# Antibody mutations against a TetR/AcrR family regulator

The target is a TetR/AcrR family transcriptional regulator from Bacillota.

Target sequence: MKYDTNKKMTKFAERTLKEFAKILFWTLKTKPLEKITINELCEKANYPRATFYNYFDDINDLLNYCWQRIASDMVVDNYDSLTPEKRPYILFERCYDYLNGYRDNIAKIMTHNTNDGRFAESLRKYIRQQIYTILVTCPPSKKYQLSYDQMSEHYANTIHMILDWSFIRKNQMDKEEAMEALRYLIGGIQ

Starting antibody Fv, numbered sequentially along each chain: VH: EVKLVESGGGLVQPGGSLKLSCAASGISLRRDTMSWVRQTPEKRLEWVAYIESDGSETYYPDTVKGRFTISRDNAKNSLYLQMSSLRSEDTAMYYCARSPDSPLFFQSMDVWGAGTTVTVSS VL: DIQMTQSPSSLSASLGGKVTITCKASQDLVFGAAWYQHKPGKGPRLLIQYDFKLQPDIPSRFTGSGSGRDYSFSISNLEPEDIAIYYCLQDQGSFTFGGGTQLEIK

Predicted starting complex, target first:
């Protein structure tokens, strides 16, 4: 994201960024990410294309901004006071509760944006990057046999799979089932 | 079950000032955008102020810009509207309202208080 | 700013009947319109969100439809508790309410 730190431009830019994000996610309910163009987003937002390029290199850059916005809604109060062993489960529970409130929107988006598409790939990549940062800044006490790159990919794919079974597939997992699946898949070898 | 309670309304003379408060309970407001909306005696609803979840941006219609200031204190779970240079047309029931602030889940104002009355009369 | 023209300003209908309220926007709406109910002594209540999404605990006899500039809101099987003022809203850029419709039931 090429966002400028100028305070007055930052304040104006934040409203513009939020409008593009809202319109992107609105449009995702009716078509796959691959079919959405910058021109279409600008027309709906009533901004010229130059305005989009002041803030984003492409739609993937905009989508990464959207992930950051969504993740900021899932922050756990008193996170730093939790033991490192509890943090993944508390974070996932918060994520589940957040997404559970918006099942209809998720279902509409995923109707057009399947797991093998660019939307799902962007989400997995974002999750992997967040987990990698956590592993580097707050290393676990138990030494892994795999690199942090490999472990972050494993955890990101596991989380994405559990979310798919919780919100997309038939016979969806409830929160307790999803939490048990997470414990089994990431904590069972302990 | 967010609950919003407004206070601080009353009778003032034209040119006077009032500060309205809105206290939230049942949930933290930290992640919500907040607004003040008024209902006029003619039963029209008018948006009068908007503030982002972190307080970084505020917006006002021209009818109140420069006279009204919205602010928030997330530690106290509270929202405020400082009104100055009040006019008779500012007479209304004033409501605070919240909206979730997420691109995935943007919604209109979904939780409202019961309102506080402001009367501007000489 | 986008203007919302709501019609009619008042309605009278029989119990069990159906009413329809319309809003016309001054330009095409990307998100569409939301619909509110307002009763004396209470805050406005969101009934229908964008995508004509019915809010939790709102009966299915409340419906919304529309596209572009033209939006409609209907209440079927009218009940006494439906006596209220109804408003449409758009929030694309700024918040703009329709002028309101007072519903009476005879």
């Amino acid at each position: 994201m090429k966002y400028d730190t100028n305070k007055k431009m930052t304040k104006f830019a934040e409203r513009t960024l939020k409008e593009f994000a809202k319109i992107l996610f609105w449009t995702l309910k009716t078509k796959p990410l691959e079919k959405i163009t910058i021109n279409e987003l600008c027309e709906k937002a009533n901004y010229p294309r130059a305005t989009f390029y002041n803030y984003f290199d492409d739609i993937n850059d905009l989508l990464n901004y959207c992930w950051q916005r969504i993740a900021s809604d899932m922050v756990v109060d008193n996170y730093d006071s939790l033991t490192p062993e509890k943090r993944p489960y508390i974070l996932f529970e918060r994520c589940y509760d957040y997404l559970n409130g918006y099942r209809d929107n998720i279902a509409k988006i995923m109707t057009h944006n399947t797991n093998d598409g660019r939307f799902a790939e962007s989400l997995r990549k974002y999750i992997r990057q967040q987990i990698y940062t956590i592993l580097v800044t707050c290393p676990p006490s138990k030494k892994y046999q795999l690199s942090y790159d490999q472990m972050s990919e494993h955890y990101a794919n596991t989380i994405h799979m559990i979310l798919d079974w919780s919100f997309i597939r038939k016979n969806q997992m409830d929160k307790e089932e999803a939490m048990e699946a997470l414990r089994y898949l990431i904590g069972g070898i302990q | 079950e967010v609950k919003l309670v407004e206070s601080g309304g009353g009778l003032v003379q034209p040119g006077g000032s009032l500060k309205l408060s809105c206290a939230a309970s049942g949930i933290s407001l930290r992640r919500d955008t907040m607004s003040w909306v008024r209902q006029t005696p003619e039963k029209r609803l008018e948006w009068v102020a908007y503030i982002e979840s972190d307080g970084s941006e505020t917006y006002y219609p021209d009818t109140v810009k420069g006279r009204f200031t919205i602010s928030r204190d997330n530690a106290k779970n509270s929202l405020y509207l400082q009104m100055s240079s009040l006019r008779s047309e500012d007479t209304a029931m004033y409501y605070c309202a919240r909206s979730p602030d997420s691109p995935l889940f943007f919604q209109s104002m979904d939780v409202w208080g019961a309102g506080t009355t402001v009367t501007v009369s000489s | 700013d986008i203007q919302m023209t709501q019609s009619p300003s008042s309605l009278s209908a029989s119990l069990g009947g159906k009413v329809t309220i319309t809003c016309k926007a001054s330009q095409d709406l990307v998100f569409g319109a939301a619909w509110y109910q307002h009763k004396p002594g209470k805050g406005p209540r969101l009934l229908i969100q964008y995508d004509f999404k019915l809010q939790p605990d709102i009966p299915s006899r409340f419906t919304g439809s529309g596209s572009g500039r033209d939006y409609s809101f209907s209440i079927s099987n009218l009940e006494p508790e439906d006596i209220a003022i109804y408003y449409c809203l758009q929030d694309q850029g700024s918040f703009t309410f329709g002028g309101g419709t007072q519903l009476e039931i005879k």

All structures and binding effects described here are computed, not measured.

## 1. Heavy F106K

Heavy F106, in CDR-H3, packs against target K22 and W26. Lysine here is predicted to stabilize the complex, and the mutant becomes the baseline. K106 makes no steady contact, but the antibody shifts: heavy R31 gains a salt bridge to target D73, while heavy D54 leaves the like-charged target E14. The benefit may come from this repositioning.

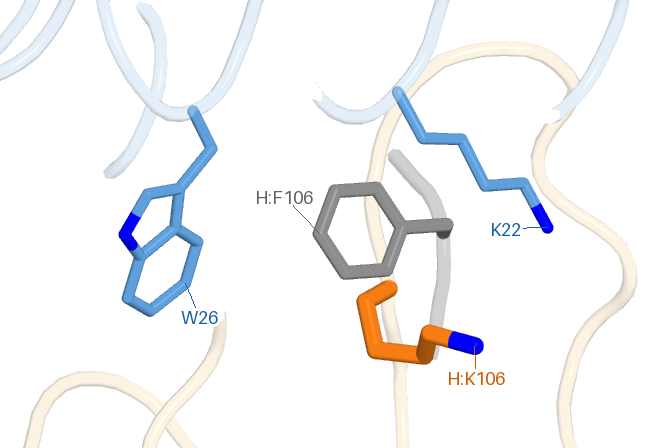
Heavy F106K near target K22 and W26, with the old side chain gray, the new one orange and target residues blue. Each close-up shows one of several predicted models, with close polar atoms joined by dashes; the description keeps to bonds found in a majority of the models.

## 2. Heavy L104S

Heavy L104, in CDR-H3, sits against target F25, C66 and I70. The mutation is predicted to destabilize the complex and is dropped. Serine still reaches F25 and I70 but loses C66. A small polar group probably suits this hydrophobic pocket poorly.

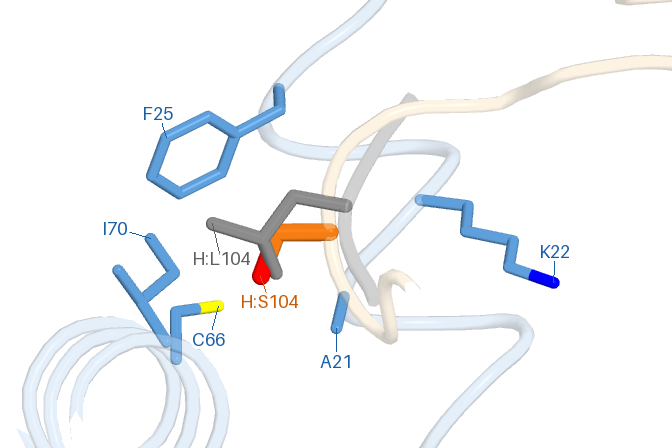
Heavy L104S with target F25, C66 and I70.

## 3. Heavy P103E/L104Y

Heavy P103 rests on target R69, I70 and D73, beside heavy L104 in its pocket. This pair is predicted to destabilize the complex severely and is discarded. E103 forms a salt bridge with target R69; Y104 hydrogen-bonds to the target I70 backbone but loses C66. Tyrosine may crowd the pocket, though either mutation could be responsible.

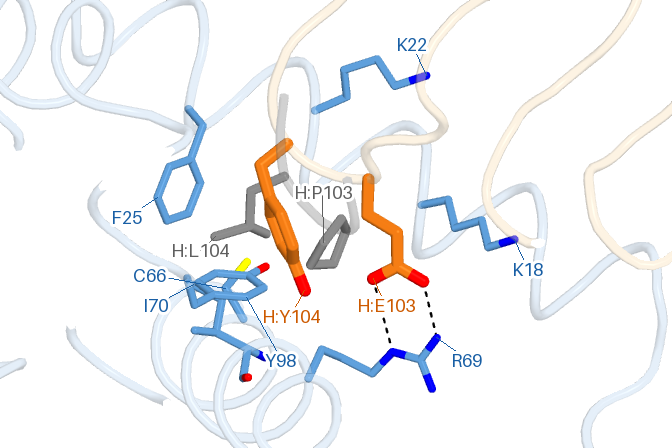
Heavy P103E/L104Y with target F25, C66, R69 and I70.

## 4. Heavy Y59I

In CDR-H2, heavy Y59 packs on target R15 and hydrogen-bonds to it. Isoleucine leaves predicted stability essentially unchanged, so the baseline stays. I59 has no steady contact, but heavy E57 gains a salt bridge to R15, perhaps compensating.

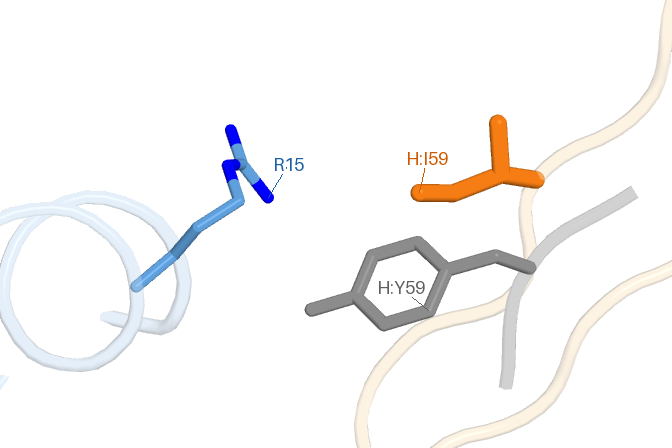
Heavy Y59I beside target R15.

## 5. Heavy Y59E

Glutamate now replaces the heavy-chain tyrosine that contacts target R15. The mutant is predicted to neither stabilize nor destabilize the complex, and is not kept. Heavy E59 and E57 both form salt bridges to R15. Such pairing may only offset the lost tyrosine contacts and the cost of shedding water.

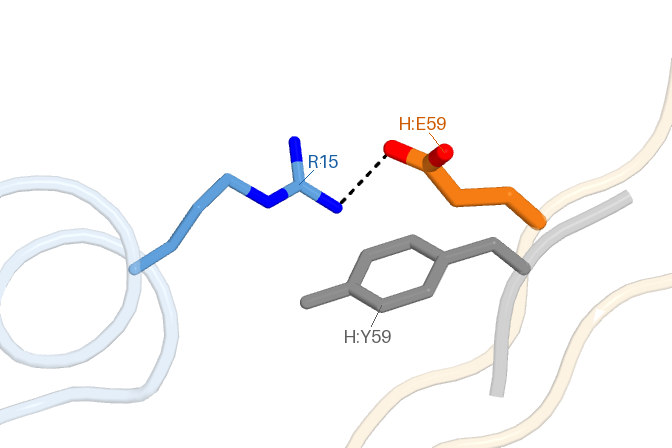
Heavy Y59E beside target R15.

## 6. Heavy D101Y/F105G

In CDR-H3, heavy D101 grazes target D73, while heavy F105 lies against target F25, Y102, N105 and I109. Together the mutations are predicted to destabilize the complex, and neither is retained. The antibody shifts, and Y101 reaches target K18, K22 and R69, but G105 only brushes Y102 and N105. Lost hydrophobic packing is a plausible cause, although the two effects cannot be separated.

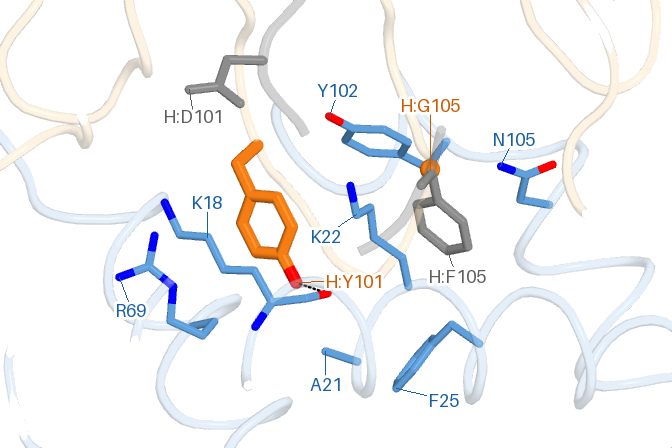
Heavy D101Y/F105G with target K18, K22, F25, R69 and Y102.

## 7. Heavy P103Y

Heavy P103, which contacts target R69, I70 and D73, is mutated alone. Predicted stability hardly moves, and proline stays. Y103 packs on target K18, A21, Y65 and R69, with hydrogen bonds to K18, K22 and Y65. The position evidently has room for a ring, but the new contacts may merely replace those lost.

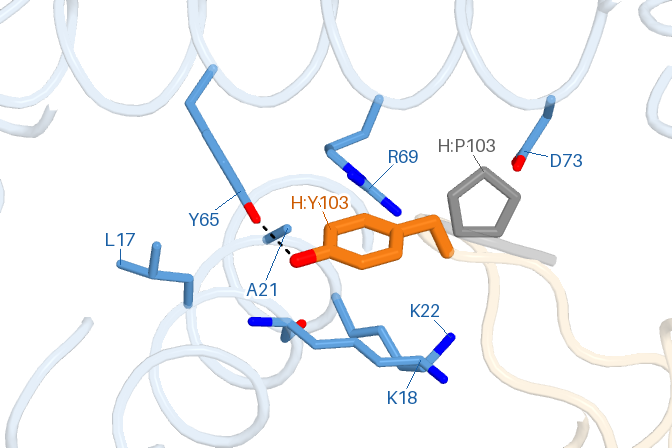
Heavy P103Y with target K18, A21, K22, Y65 and R69.

## 8. Heavy R31L/F105I

Heavy R31, in CDR-H1, forms a salt bridge with target D73 but lies near the positive target R94. Heavy F105 covers target F25, Y102, N105 and I109. No appreciable stability change is predicted, and the baseline holds. In a shifted pose, L31 packs on D73 and I105 retains only Y102. Neither original side chain appears indispensable, at least in this combination.

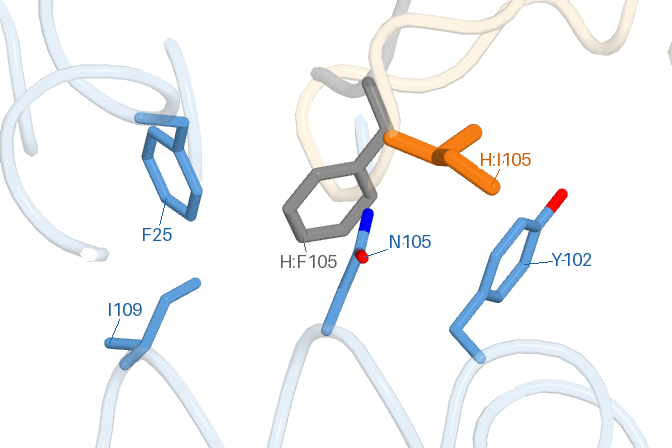
Heavy F105I with target F25, Y102, N105 and I109.

## 9. Heavy Y59F

This mutation removes the hydroxyl from heavy Y59, which packs on and hydrogen-bonds to target R15. The predicted effect is neutral, so tyrosine remains. F59 keeps the packing without the hydrogen bond. Alongside the isoleucine and glutamate results, this suggests a tolerant position.

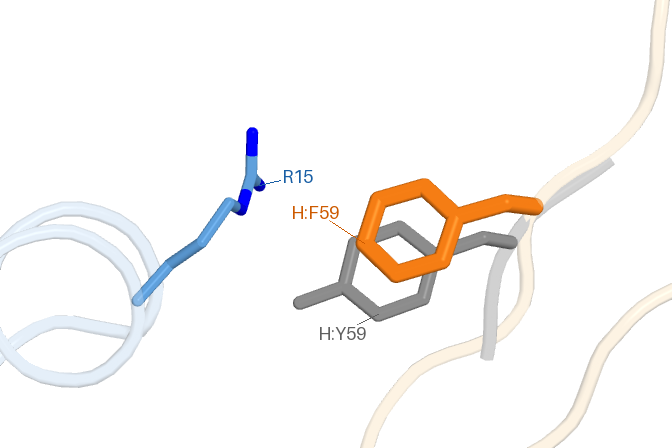
Heavy Y59F beside target R15.

## 10. Heavy E52W/light D51F

Heavy E52, in CDR-H2, forms a salt bridge with target K18. Light D51, in CDR-L2, pairs with target K29 and K108 and touches W26. The mutant is predicted to destabilize the complex greatly and is set aside. Its pose is too uncertain to assign contacts. Replacing lysine-paired acids with bulky aromatics plausibly costs charge complementarity, but each mutation's share is unknown.

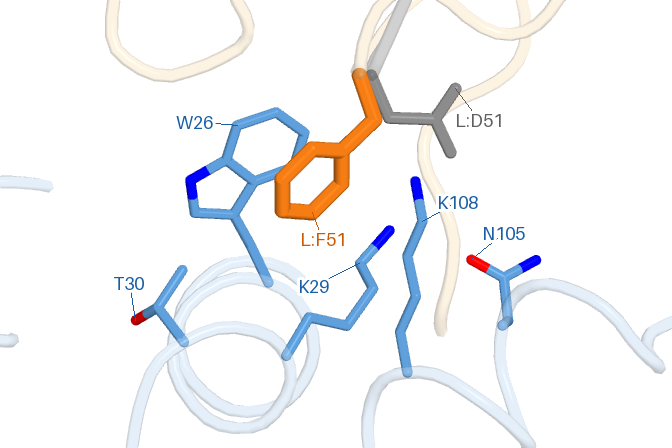
Light D51F with target W26, K29 and K108.

## 11. Heavy R31Y/light F31M

Heavy R31 pairs with target D73, while light F31, in CDR-L1, packs on target K22, I23 and W26. Strong destabilization of the complex is predicted, and both mutations are dropped. Light M31 keeps the same partners, but heavy Y31 finds no steady contact and heavy E52 loses its salt bridge to target K18. These losses may contribute, though methionine could also pack less well than a ring.

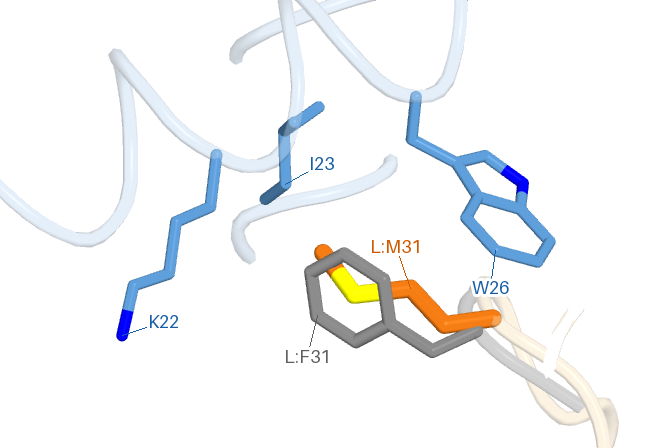
Light F31M with target K22, I23 and W26.

## 12. Heavy R30I

Heavy R30, in CDR-H1, forms a salt bridge with target D77. With isoleucine, the complex is predicted to be about as stable, and the baseline is unchanged. I30 makes no steady contact, while heavy R31 is no longer close to target R94. Reduced repulsion may balance the lost bridge.

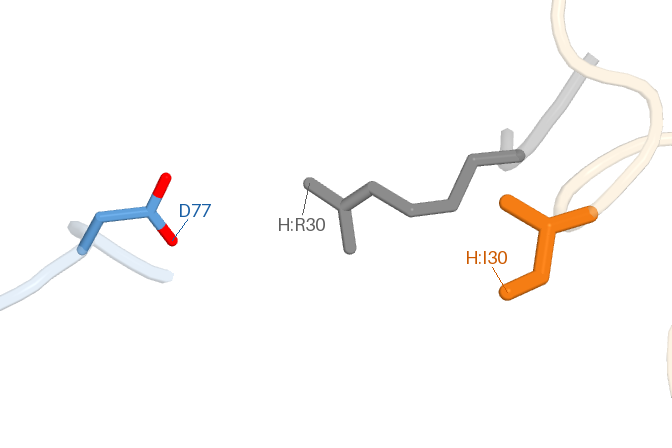
Heavy R30I near target D77.

## 13. Heavy P103V/light K53S

Heavy P103 touches target R69, I70 and D73; light K53, in CDR-L2, forms a salt bridge with target D104. The pair is predicted to stabilize the complex and joins heavy F106K in the baseline. V103 packs on target K18 and R69, and the backbones of heavy S102 and V103 hydrogen-bond to target K22. Light S53 still touches D104, without the salt bridge. Removing proline may let the loop settle better, but tyrosine gave similar backbone bonds without a gain, so neither mutation can take sole credit.

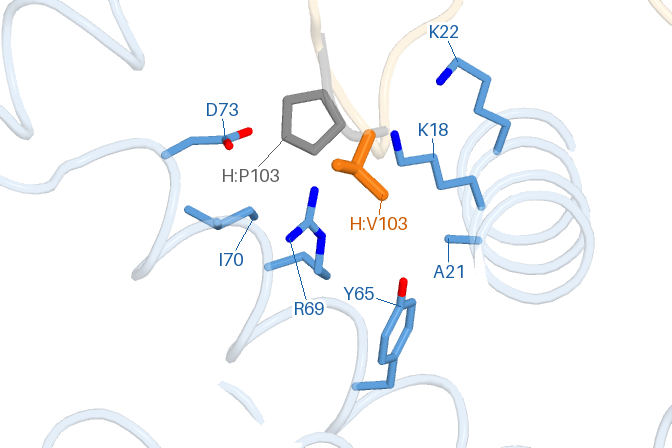
Heavy P103V with target K18, K22 and R69.

## 14. Heavy L104V

Heavy L104 still occupies the pocket of target F25, C66 and I70. Shortening it to valine is predicted to stabilize the complex, and this mutation is carried forward. V104 touches the same residues, so the contacts alone do not explain the gain. Valine may fit with less strain while keeping the hydrophobicity that serine lacks.

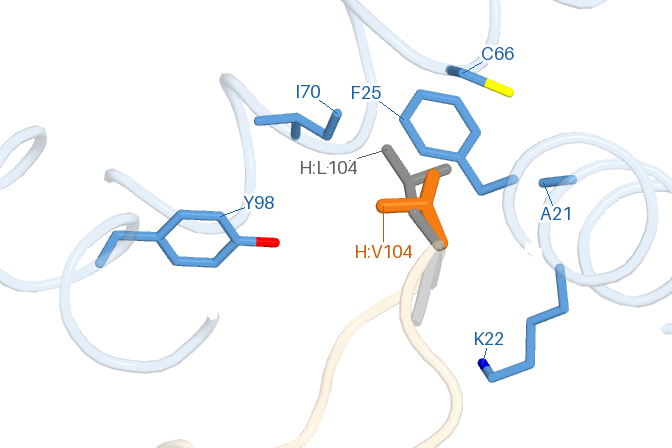
Heavy L104V with target F25, C66 and I70.

## 15. Heavy R31E/light D51I

Heavy R31 now pairs with target D77, hydrogen-bonds to the V75 backbone and packs on R94. Light D51 pairs with target K29 and contacts W26 and K108. These mutations are predicted to destabilize the complex sharply and are not kept. Heavy E31 has no steady partner, and light I51 retains only W26. Losing charge pairing on both chains is a likely cause, though neither loss is tested alone.

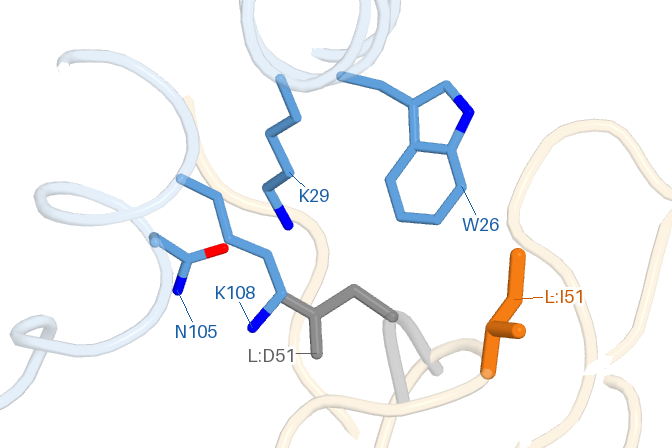
Light D51I with target W26, K29 and K108.

## 16. Heavy V104F

Heavy V104 nestles against target F25, C66 and I70. Phenylalanine is predicted to destabilize the complex by a wide margin, so valine stays. F104 additionally reaches target A21 and R69, but heavy V103 loses its contacts with target K22 and R69, and heavy Q107 loses its hydrogen bond to target N105. The ring probably overfills the pocket and displaces the loop.

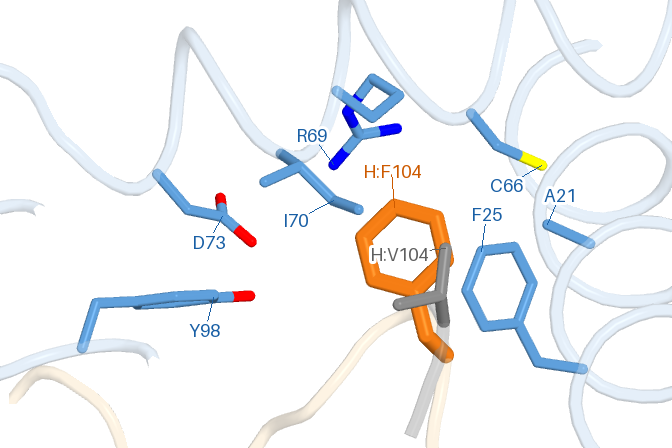
Heavy V104F with target A21, F25, C66, R69 and I70.

## The final design and what the target favors

The best design carries heavy P103V/L104V/F106K and light K53S. Relative to the start, it is predicted to stabilize the complex greatly, and its interface is modelled with confidence.

Final sequence: VH: EVKLVESGGGLVQPGGSLKLSCAASGISLRRDTMSWVRQTPEKRLEWVAYIESDGSETYYPDTVKGRFTISRDNAKNSLYLQMSSLRSEDTAMYYCARSPDSVVFKQSMDVWGAGTTVTVSS VL: DIQMTQSPSSLSASLGGKVTITCKASQDLVFGAAWYQHKPGKGPRLLIQYDFSLQPDIPSRFTGSGSGRDYSFSISNLEPEDIAIYYCLQDQGSFTFGGGTQLEIK

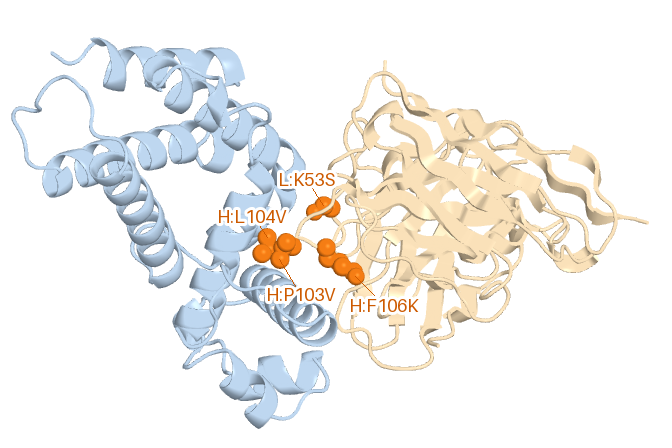
The final complex, with the target pale blue, the antibody pale orange and the mutated side chains as orange spheres.

The predictions favor a compact hydrophobic side chain at heavy 104, against target F25, C66 and I70: valine over leucine, avoiding serine and large rings. Around it, they favor lysine over phenylalanine at heavy 106, and valine at heavy 103 together with serine at light 53. Heavy 105 probably needs a hydrophobic side chain against target Y102, rather than glycine.

Light F31 and Y50 pack on target W26, while heavy E52 and light D51 supply acids for target K18 and K29. The predictions favor keeping those acids and heavy R31, and avoiding tyrosine or glutamate at heavy 31, although this evidence comes entirely from paired mutations. Heavy 30 and 59 appear tolerant. Throughout, extra contacts alone do not ensure greater predicted stability; fit appears to matter more.